# Reading side-chain changes in a minibinder against a type VI secretion protein

The target is a bacterial Zn-binding protein involved in type VI secretion.

Target sequence: MKDEAERGVIRLNDKTTHGGQVTTASDDFKVLGVPVALEGDKTWCPKCQGTFAITPRDSTRMHHGKAVAYDGDPTECGAKLISSVSS

Starting binder sequence: NSISNRLNRIINQSMSLINQAIRELGKEKKFGTLYKDLEDLQAELQQGYIRDSLEELKSVVSDTRDELRGLGATRLYNDFAALYDELNAIEAEL

In silico complex, binder last:
């Protein structure tokens, strides 16, 4: 059984399950000095050979009209985001 | 009395107000996410990240304030607006 209640935020340079990484993030929201990624921020995906937007599963926290991305949230290519602050 | 102690009190008050928001407005998933973000922030503050924690707390408080404005919850909105003002005053001391 997975504990889905413990999800860290996604930040710039966080990795994906496809071996990619977050390449853009908010310019006015940081956690431990690193910008937080939001809905529509981009990832590079080496598996799918492209740039794909972050598409959060829900909009439970909004920041300036965009949903905040959390651990396990998908991208357009189906990769899952891996938070560096949830470990 | 340190800045860390003042931030911790504001975190605790924010969590209490979020519980009040859940009782009055529901929206348990939205407010629960904000509560969890405050818990994580409190742990970071206890590790000594004062400036980072202040910046993060301002973000959580302002995002919560904006959510409450969208729901028409004027009293709770005003409570979070006052917390935001208090955080700005603390920031000016740094």
């Amino acid at each position: 059984m997975k504990d889905e209640a413990e999800r860290g935020v996604i930040r710039l340079n966080d990795k994906t399950t496809h071996g990619g990484q977050v390449t853009t993030a908010s310019d006015d929201f940081k956690v431990l000095g690193v910008p937080v990624a939001l809905e529509g921020d981009k990832t590079w995906c080496p598996k799918c050979q492209g740039t794909f937007a972050i598409t959060p599963r829900d909009s439970t926290r909004m920041h300036h009209g965009k949903a905040v991305a959390y651990d396990g949230d998908p991208t357009e290519c189906g990769a899952k985001l891996i938070s560096s602050v949830s470990s | 009395n340190s800045i860390s102690n003042r931030l911790n009190r504001i975190i605790n008050q924010s969590m209490s107000l979020i519980n009040q928001a859940i009782r009055e407005l529901g929206k348990e998933k939205k407010f629960g996410t904000l509560y969890k973000d405050l818990e994580d922030l409190q742990a970071e503050l206890q590790q000594g990240y004062i400036r980072d924690s202040l910046e993060e707390l301002k973000s959580v408080v302002s995002d919560t304030r904006d959510e409450l404005r969208g729901l028409g919850a004027t009293r709770l909105y005003n409570d979070f607006a006052a917390l935001y003002d208090e955080l700005n005053a603390i920031e000016a001391e740094l």

Every structure and binding outcome here is a computer prediction, not a measurement.

## Trial 1

What do E56M and S59V together mean for target engagement? Predicted engagement is far stronger than in the starting design.

Binder Glu56 rests against target Val31 and hydrogen-bonds to the backbone of target Leu32, whereas Met56 touches the target's Met1 and Val31. Binder Val59 gives up serine's hydrogen bond to target Arg61 but stays against target Phe29. Nonpolar side chains plausibly suit this greasy patch, though this trial cannot divide the credit. Both changes carry forward into the reference, the best design so far, on which each trial builds.

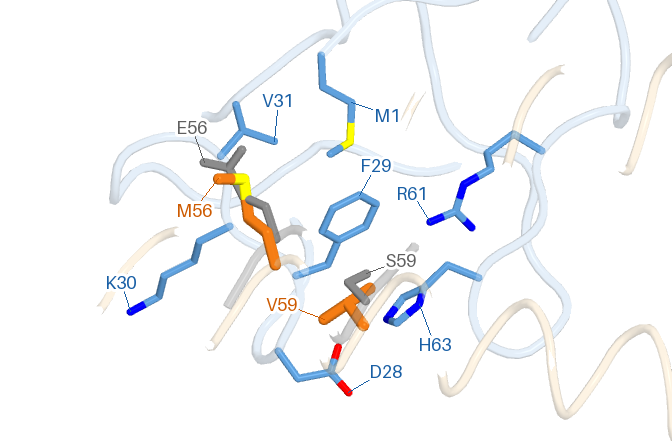
S59V and E56M near target Met1, Phe29, Val31 and Arg61, with old side chains gray, new ones orange and target residues blue. Each close-up shows one of several predicted models, with close polar atoms joined by dashes; a bond that most other predictions lack is treated as absent in the text.

## Trial 2

How does predicted affinity respond to K36F? It falls sharply.

Binder Lys36, on helix 2, forms a salt bridge with target Glu6. Phenylalanine has no charge to offer, which may explain why the variant finds no reliable placement on the target. The reference keeps Lys36.

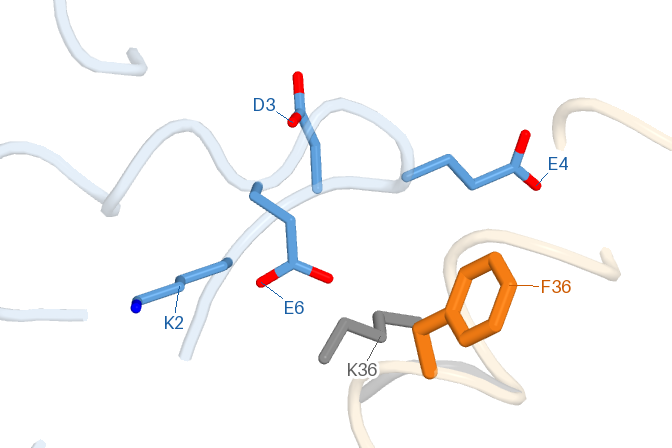
K36F overlaid on the reference pose, near target Asp3, Glu4 and Glu6.

## Trial 3

What is the binding outcome of K36E? Modelled binding is severely impaired, and the reference stands.

No dependable complex emerges. Reversing the charge removes the partner of target Glu6 and would put an acid near the target's Asp3 and Glu4 as well, so repulsion is a likely cause.

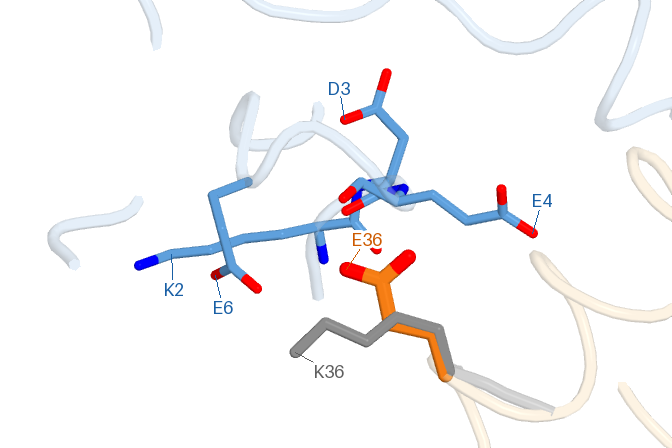
K36E overlaid on the reference pose, beside target Asp3, Glu4 and Glu6.

## Trial 4

Does the variant with D37W and M56E enhance binding? No, it greatly reduces predicted binding, and neither change is kept.

In the reference, binder Asp37 touches target Met1 and forms a salt bridge with target Arg61, while binder Met56 meets the target's Met1 and Val31. The variant cannot be placed with confidence. Losing the salt bridge is a plausible cause, but the pair alone cannot establish that.

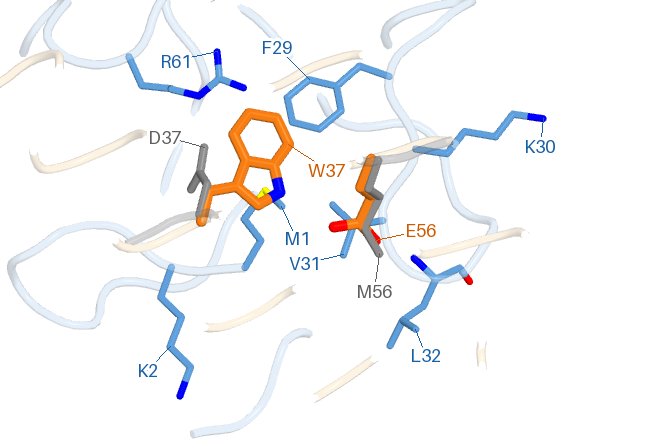
D37W and M56E overlaid on the reference pose, with target Met1, Val31 and Arg61.

## Trial 5

Does pairing K30V with K36R help or hurt? It hurts predicted binding, so both lysines stay.

Binder Lys30 hydrogen-bonds to the backbone of target Ser59, whereas Val30 leans on target Thr60. Binder Arg36 stays positive but pairs with target Glu4 instead of Glu6. Binder Thr33 and Asp40 also lose contacts near the target's N-terminus. Either change could be responsible.

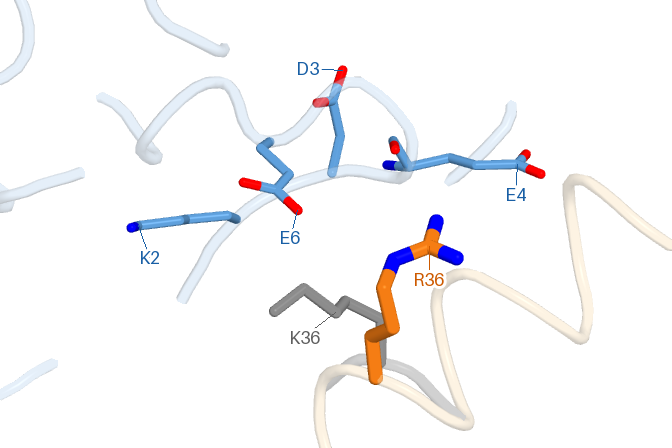
K36R with target Asp3, Glu4 and Glu6.

## Trial 6

What does V59W do to target engagement? Engagement is expected to be far weaker.

Binder Val59, on helix 3, sits against target Phe29. With tryptophan there, no convincing bound arrangement appears, perhaps because the large ring does not fit. The reference keeps valine.

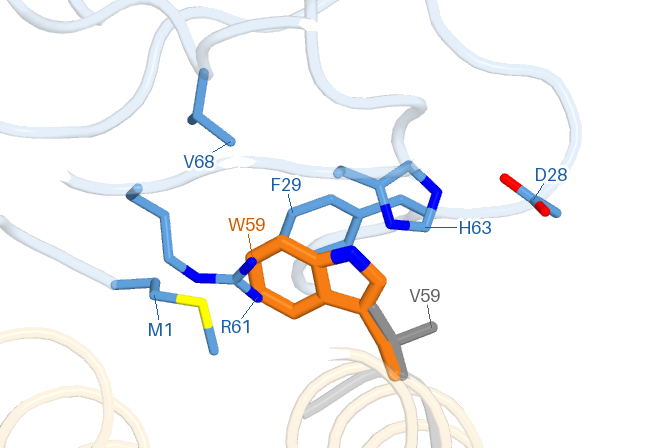
V59W overlaid on the reference pose, near target Phe29, Arg61 and His63.

## Trial 7

What happens to predicted affinity with D40L? It drops steeply, and the change is set aside.

Binder Asp40 touches target Met1 and hydrogen-bonds to the backbone of target Lys2. Leucine's side chain cannot make that bond and apparently offers too little in return, although the variant's position is too uncertain to show its contacts.

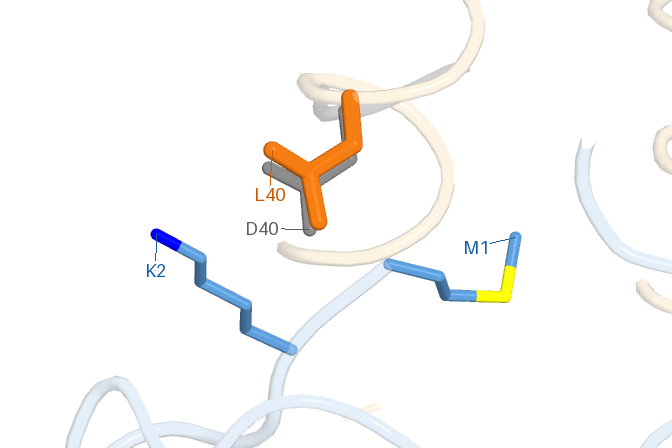
D40L overlaid on the reference pose, beside target Met1 and Lys2.

## Trial 8

How does binding fare with D40W? Predicted binding improves, and Trp40 joins the reference.

Binder Trp40 also gives up the hydrogen bond to target Lys2, but it spreads across the target's Met1, Val31 and Leu32. Binder Lys36 gains contact with target Lys2 and Asp3, while binder Thr33 loses a backbone hydrogen bond to target Glu4. The broad ring may cover enough nonpolar surface to repay the lost bonds where leucine cannot.

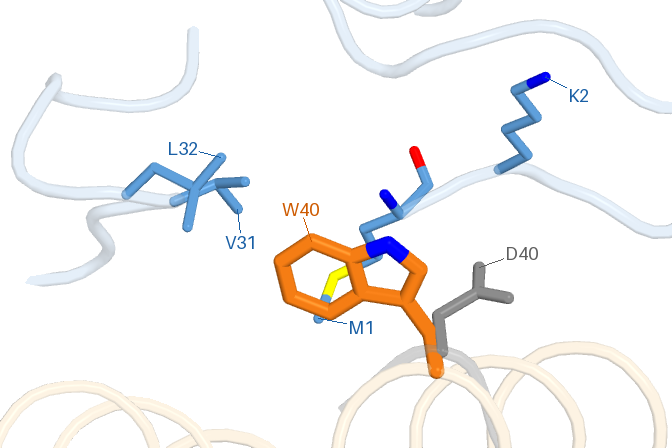
D40W with target Met1, Lys2, Val31 and Leu32.

## Trial 9

Do L41I and E44T together enhance binding? Yes, computed binding is stronger, and both enter the reference.

Binder Leu41 has no consistent target contact, whereas Ile41 reaches target Met1. Binder Thr44, like the glutamate before it, only grazes target Leu32, but binder Asp52 now settles against that leucine. The added packing may explain the gain, though neither change is tested alone.

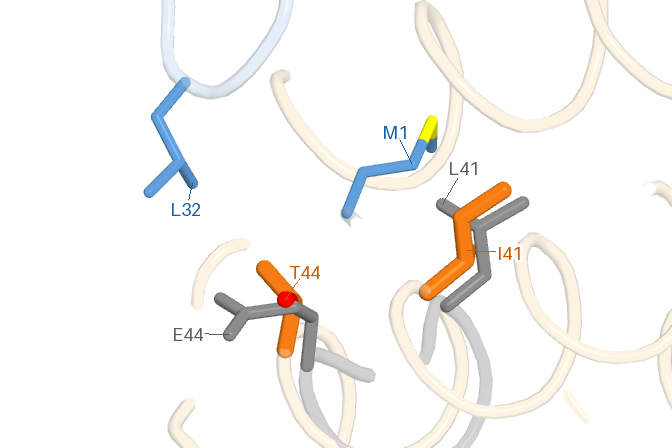
L41I and E44T with target Met1 and Leu32.

## Trial 10

Does V59L help or hurt? It hurts predicted binding badly, so Val59 stays.

Binder Leu59 still meets target Phe29, while binder Thr33 loses touch with target Asp3. These contacts hardly explain so large a drop. Taken with V59W, the result suggests that the site prefers a compact side chain.

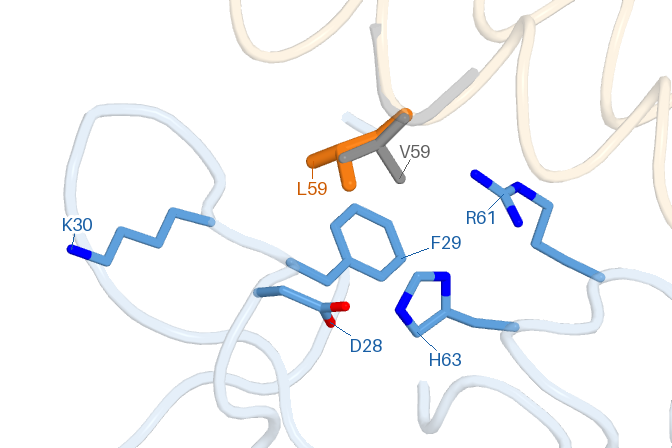
V59L near target Phe29, Arg61 and His63.

## Trial 11

What follows for target engagement from V60D? Modelled engagement is much weaker, and the reference keeps Val60.

Binder Val60 lightly brushes target Met1 and Arg61. Asp60 gains a salt bridge to that arginine, but binder Thr33 loses contact with it, and binder Lys36 leaves target Asp3. Stripping water from another acid, near an arginine already paired with binder Asp37 and Asp63, may cost more than the bridge returns.

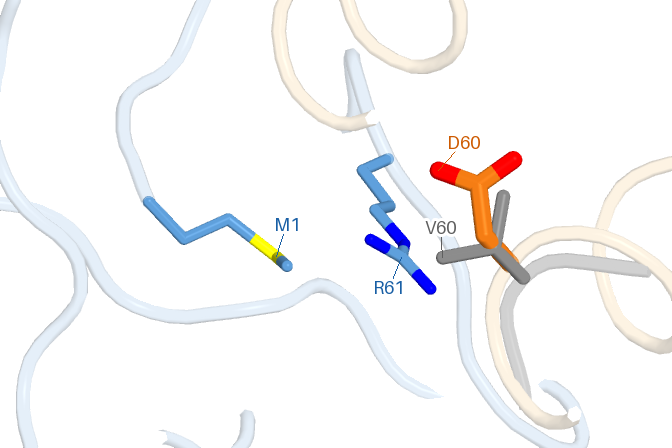
V60D with target Met1 and Arg61.

## Trial 12

How do K30H and V59L affect predicted affinity? It falls a long way, and neither is retained.

Binder Lys30 now only skims target Ser59, Thr60 and Met62, while binder Val59 rests on target Phe29. The variant yields no trustworthy complex. V59L is very costly alone, so little can be concluded about histidine.

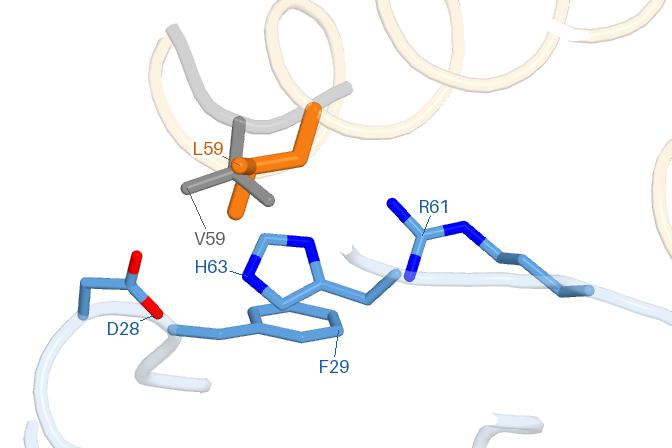
V59L with target Asp28, Phe29, Arg61 and His63.

## Trial 13

What is the binding outcome of M56E with V60I? Predicted binding is heavily impaired, leaving the reference as it is.

Binder Glu56 keeps methionine's contact with target Val31 and adds a hydrogen bond to the backbone of target Leu32. Binder Ile60 grazes target Arg61 but no longer target Met1. Binder Tyr49 gains contact with target Leu32, and binder Thr33 loses target Asp3. These modest shifts leave the size of the loss unexplained.

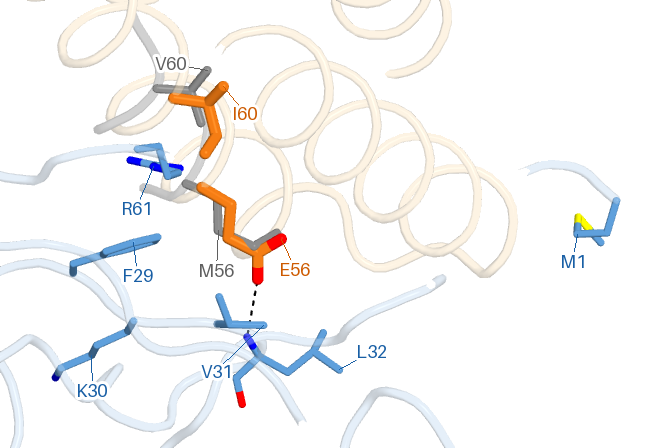
M56E and V60I with target Met1, Val31, Leu32 and Arg61.

## Trial 14

Does combining E28H and D37V enhance binding? No, expected binding is greatly reduced, and both are dropped.

Binder Glu28 scarcely reaches target Glu4, whereas binder Asp37 touches target Met1 and pairs with target Arg61. The variant has no reliable bound position. As in trial 4, suspicion falls on losing Asp37, though that residue is never changed alone.

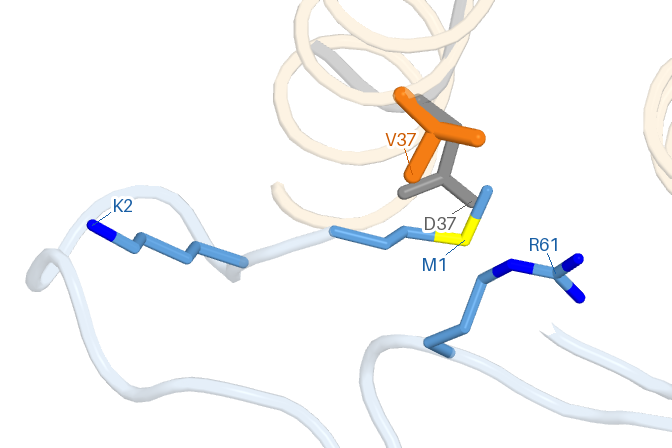
D37V overlaid on the reference pose, with target Met1, Lys2 and Arg61.

## Trial 15

Does M56E alone help or hurt? Neither: predicted binding is about the same, and the reference keeps Met56.

Both binder side chains lie against target Val31, and glutamate adds a hydrogen bond to the backbone of target Leu32. This tolerance points to V60I as the damaging change in trial 13. It also suggests that S59V drives trial 1 and D37W drives trial 4, although the surrounding sequences differ.

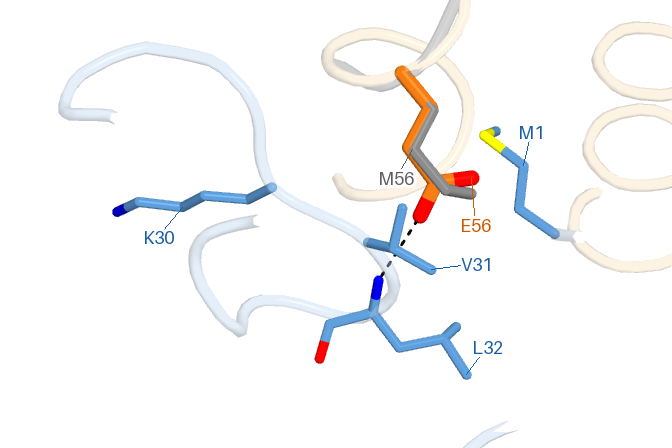
M56E with target Met1, Lys30, Val31 and Leu32.

## Trial 16

What do T33K and K36Y mean for target engagement? Predicted engagement is weaker, and neither is kept.

Binder Thr33 touches target Asp3 and Arg61. Lys33 keeps the Arg61 contact but brings its positive charge near target Arg7. Binder Tyr36 trades the salt bridge with target Glu6 for a hydrogen bond to its backbone, and lies against target Ala5 and Glu6. Binder Asp37, Trp40 and Ile41 all lose target Met1. Repulsion, the missing bridge and lost packing could each contribute.

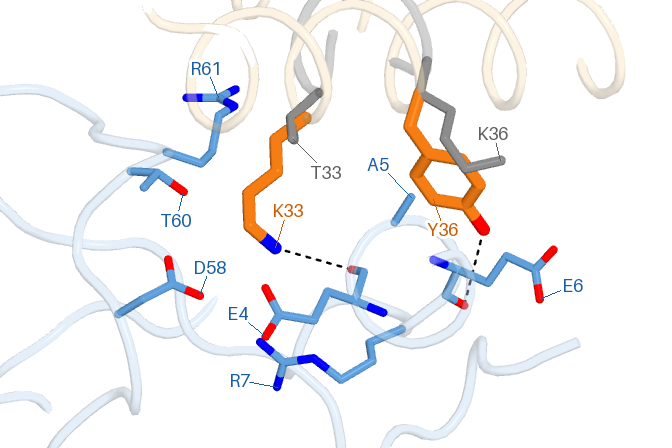
T33K and K36Y with target Ala5, Glu6, Arg7 and Arg61.

## What the predictions favor

The best design overall is the variant from trial 9, with D40W, L41I, E44T, E56M and S59V. Its modelled interface is confident, and its predicted binding is far better than the starting design's.

Final binder sequence: NSISNRLNRIINQSMSLINQAIRELGKEKKFGTLYKDLEWIQATLQQGYIRDSLEMLKVVVSDTRDELRGLGATRLYNDFAALYDELNAIEAEL

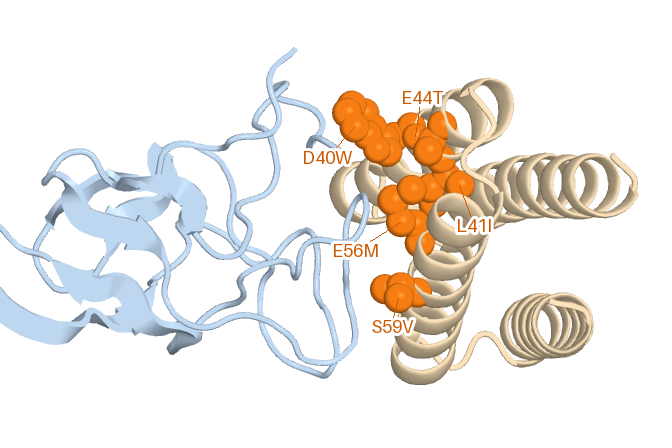
The whole final complex, with the target pale blue, the binder pale orange and side chains that differ from the start as orange spheres.

The predictions favor a binder whose helices 2 and 3 bring both charge and nonpolar surface to the target's loops. Binder Lys36 supplies a positive partner for target Glu6. Acidic binder Asp37 and Asp63 pair with target Arg61, and Asp63, which is never varied, also hydrogen-bonds to target His63.

For packing, they favor a broad aromatic at binder position 40, which joins Ile41 against target Met1, and a compact valine at 59 against target Phe29. Binder position 60 does best with valine among the residues tried, while 56 accepts methionine or glutamate against target Val31.

The predictions discourage larger side chains at binder position 59, aspartate or isoleucine at 60, leucine at 40, and replacing Lys36 or, less certainly, Asp37. An added salt bridge or a greasier side chain seems useful only when it fits and preserves the interface around it.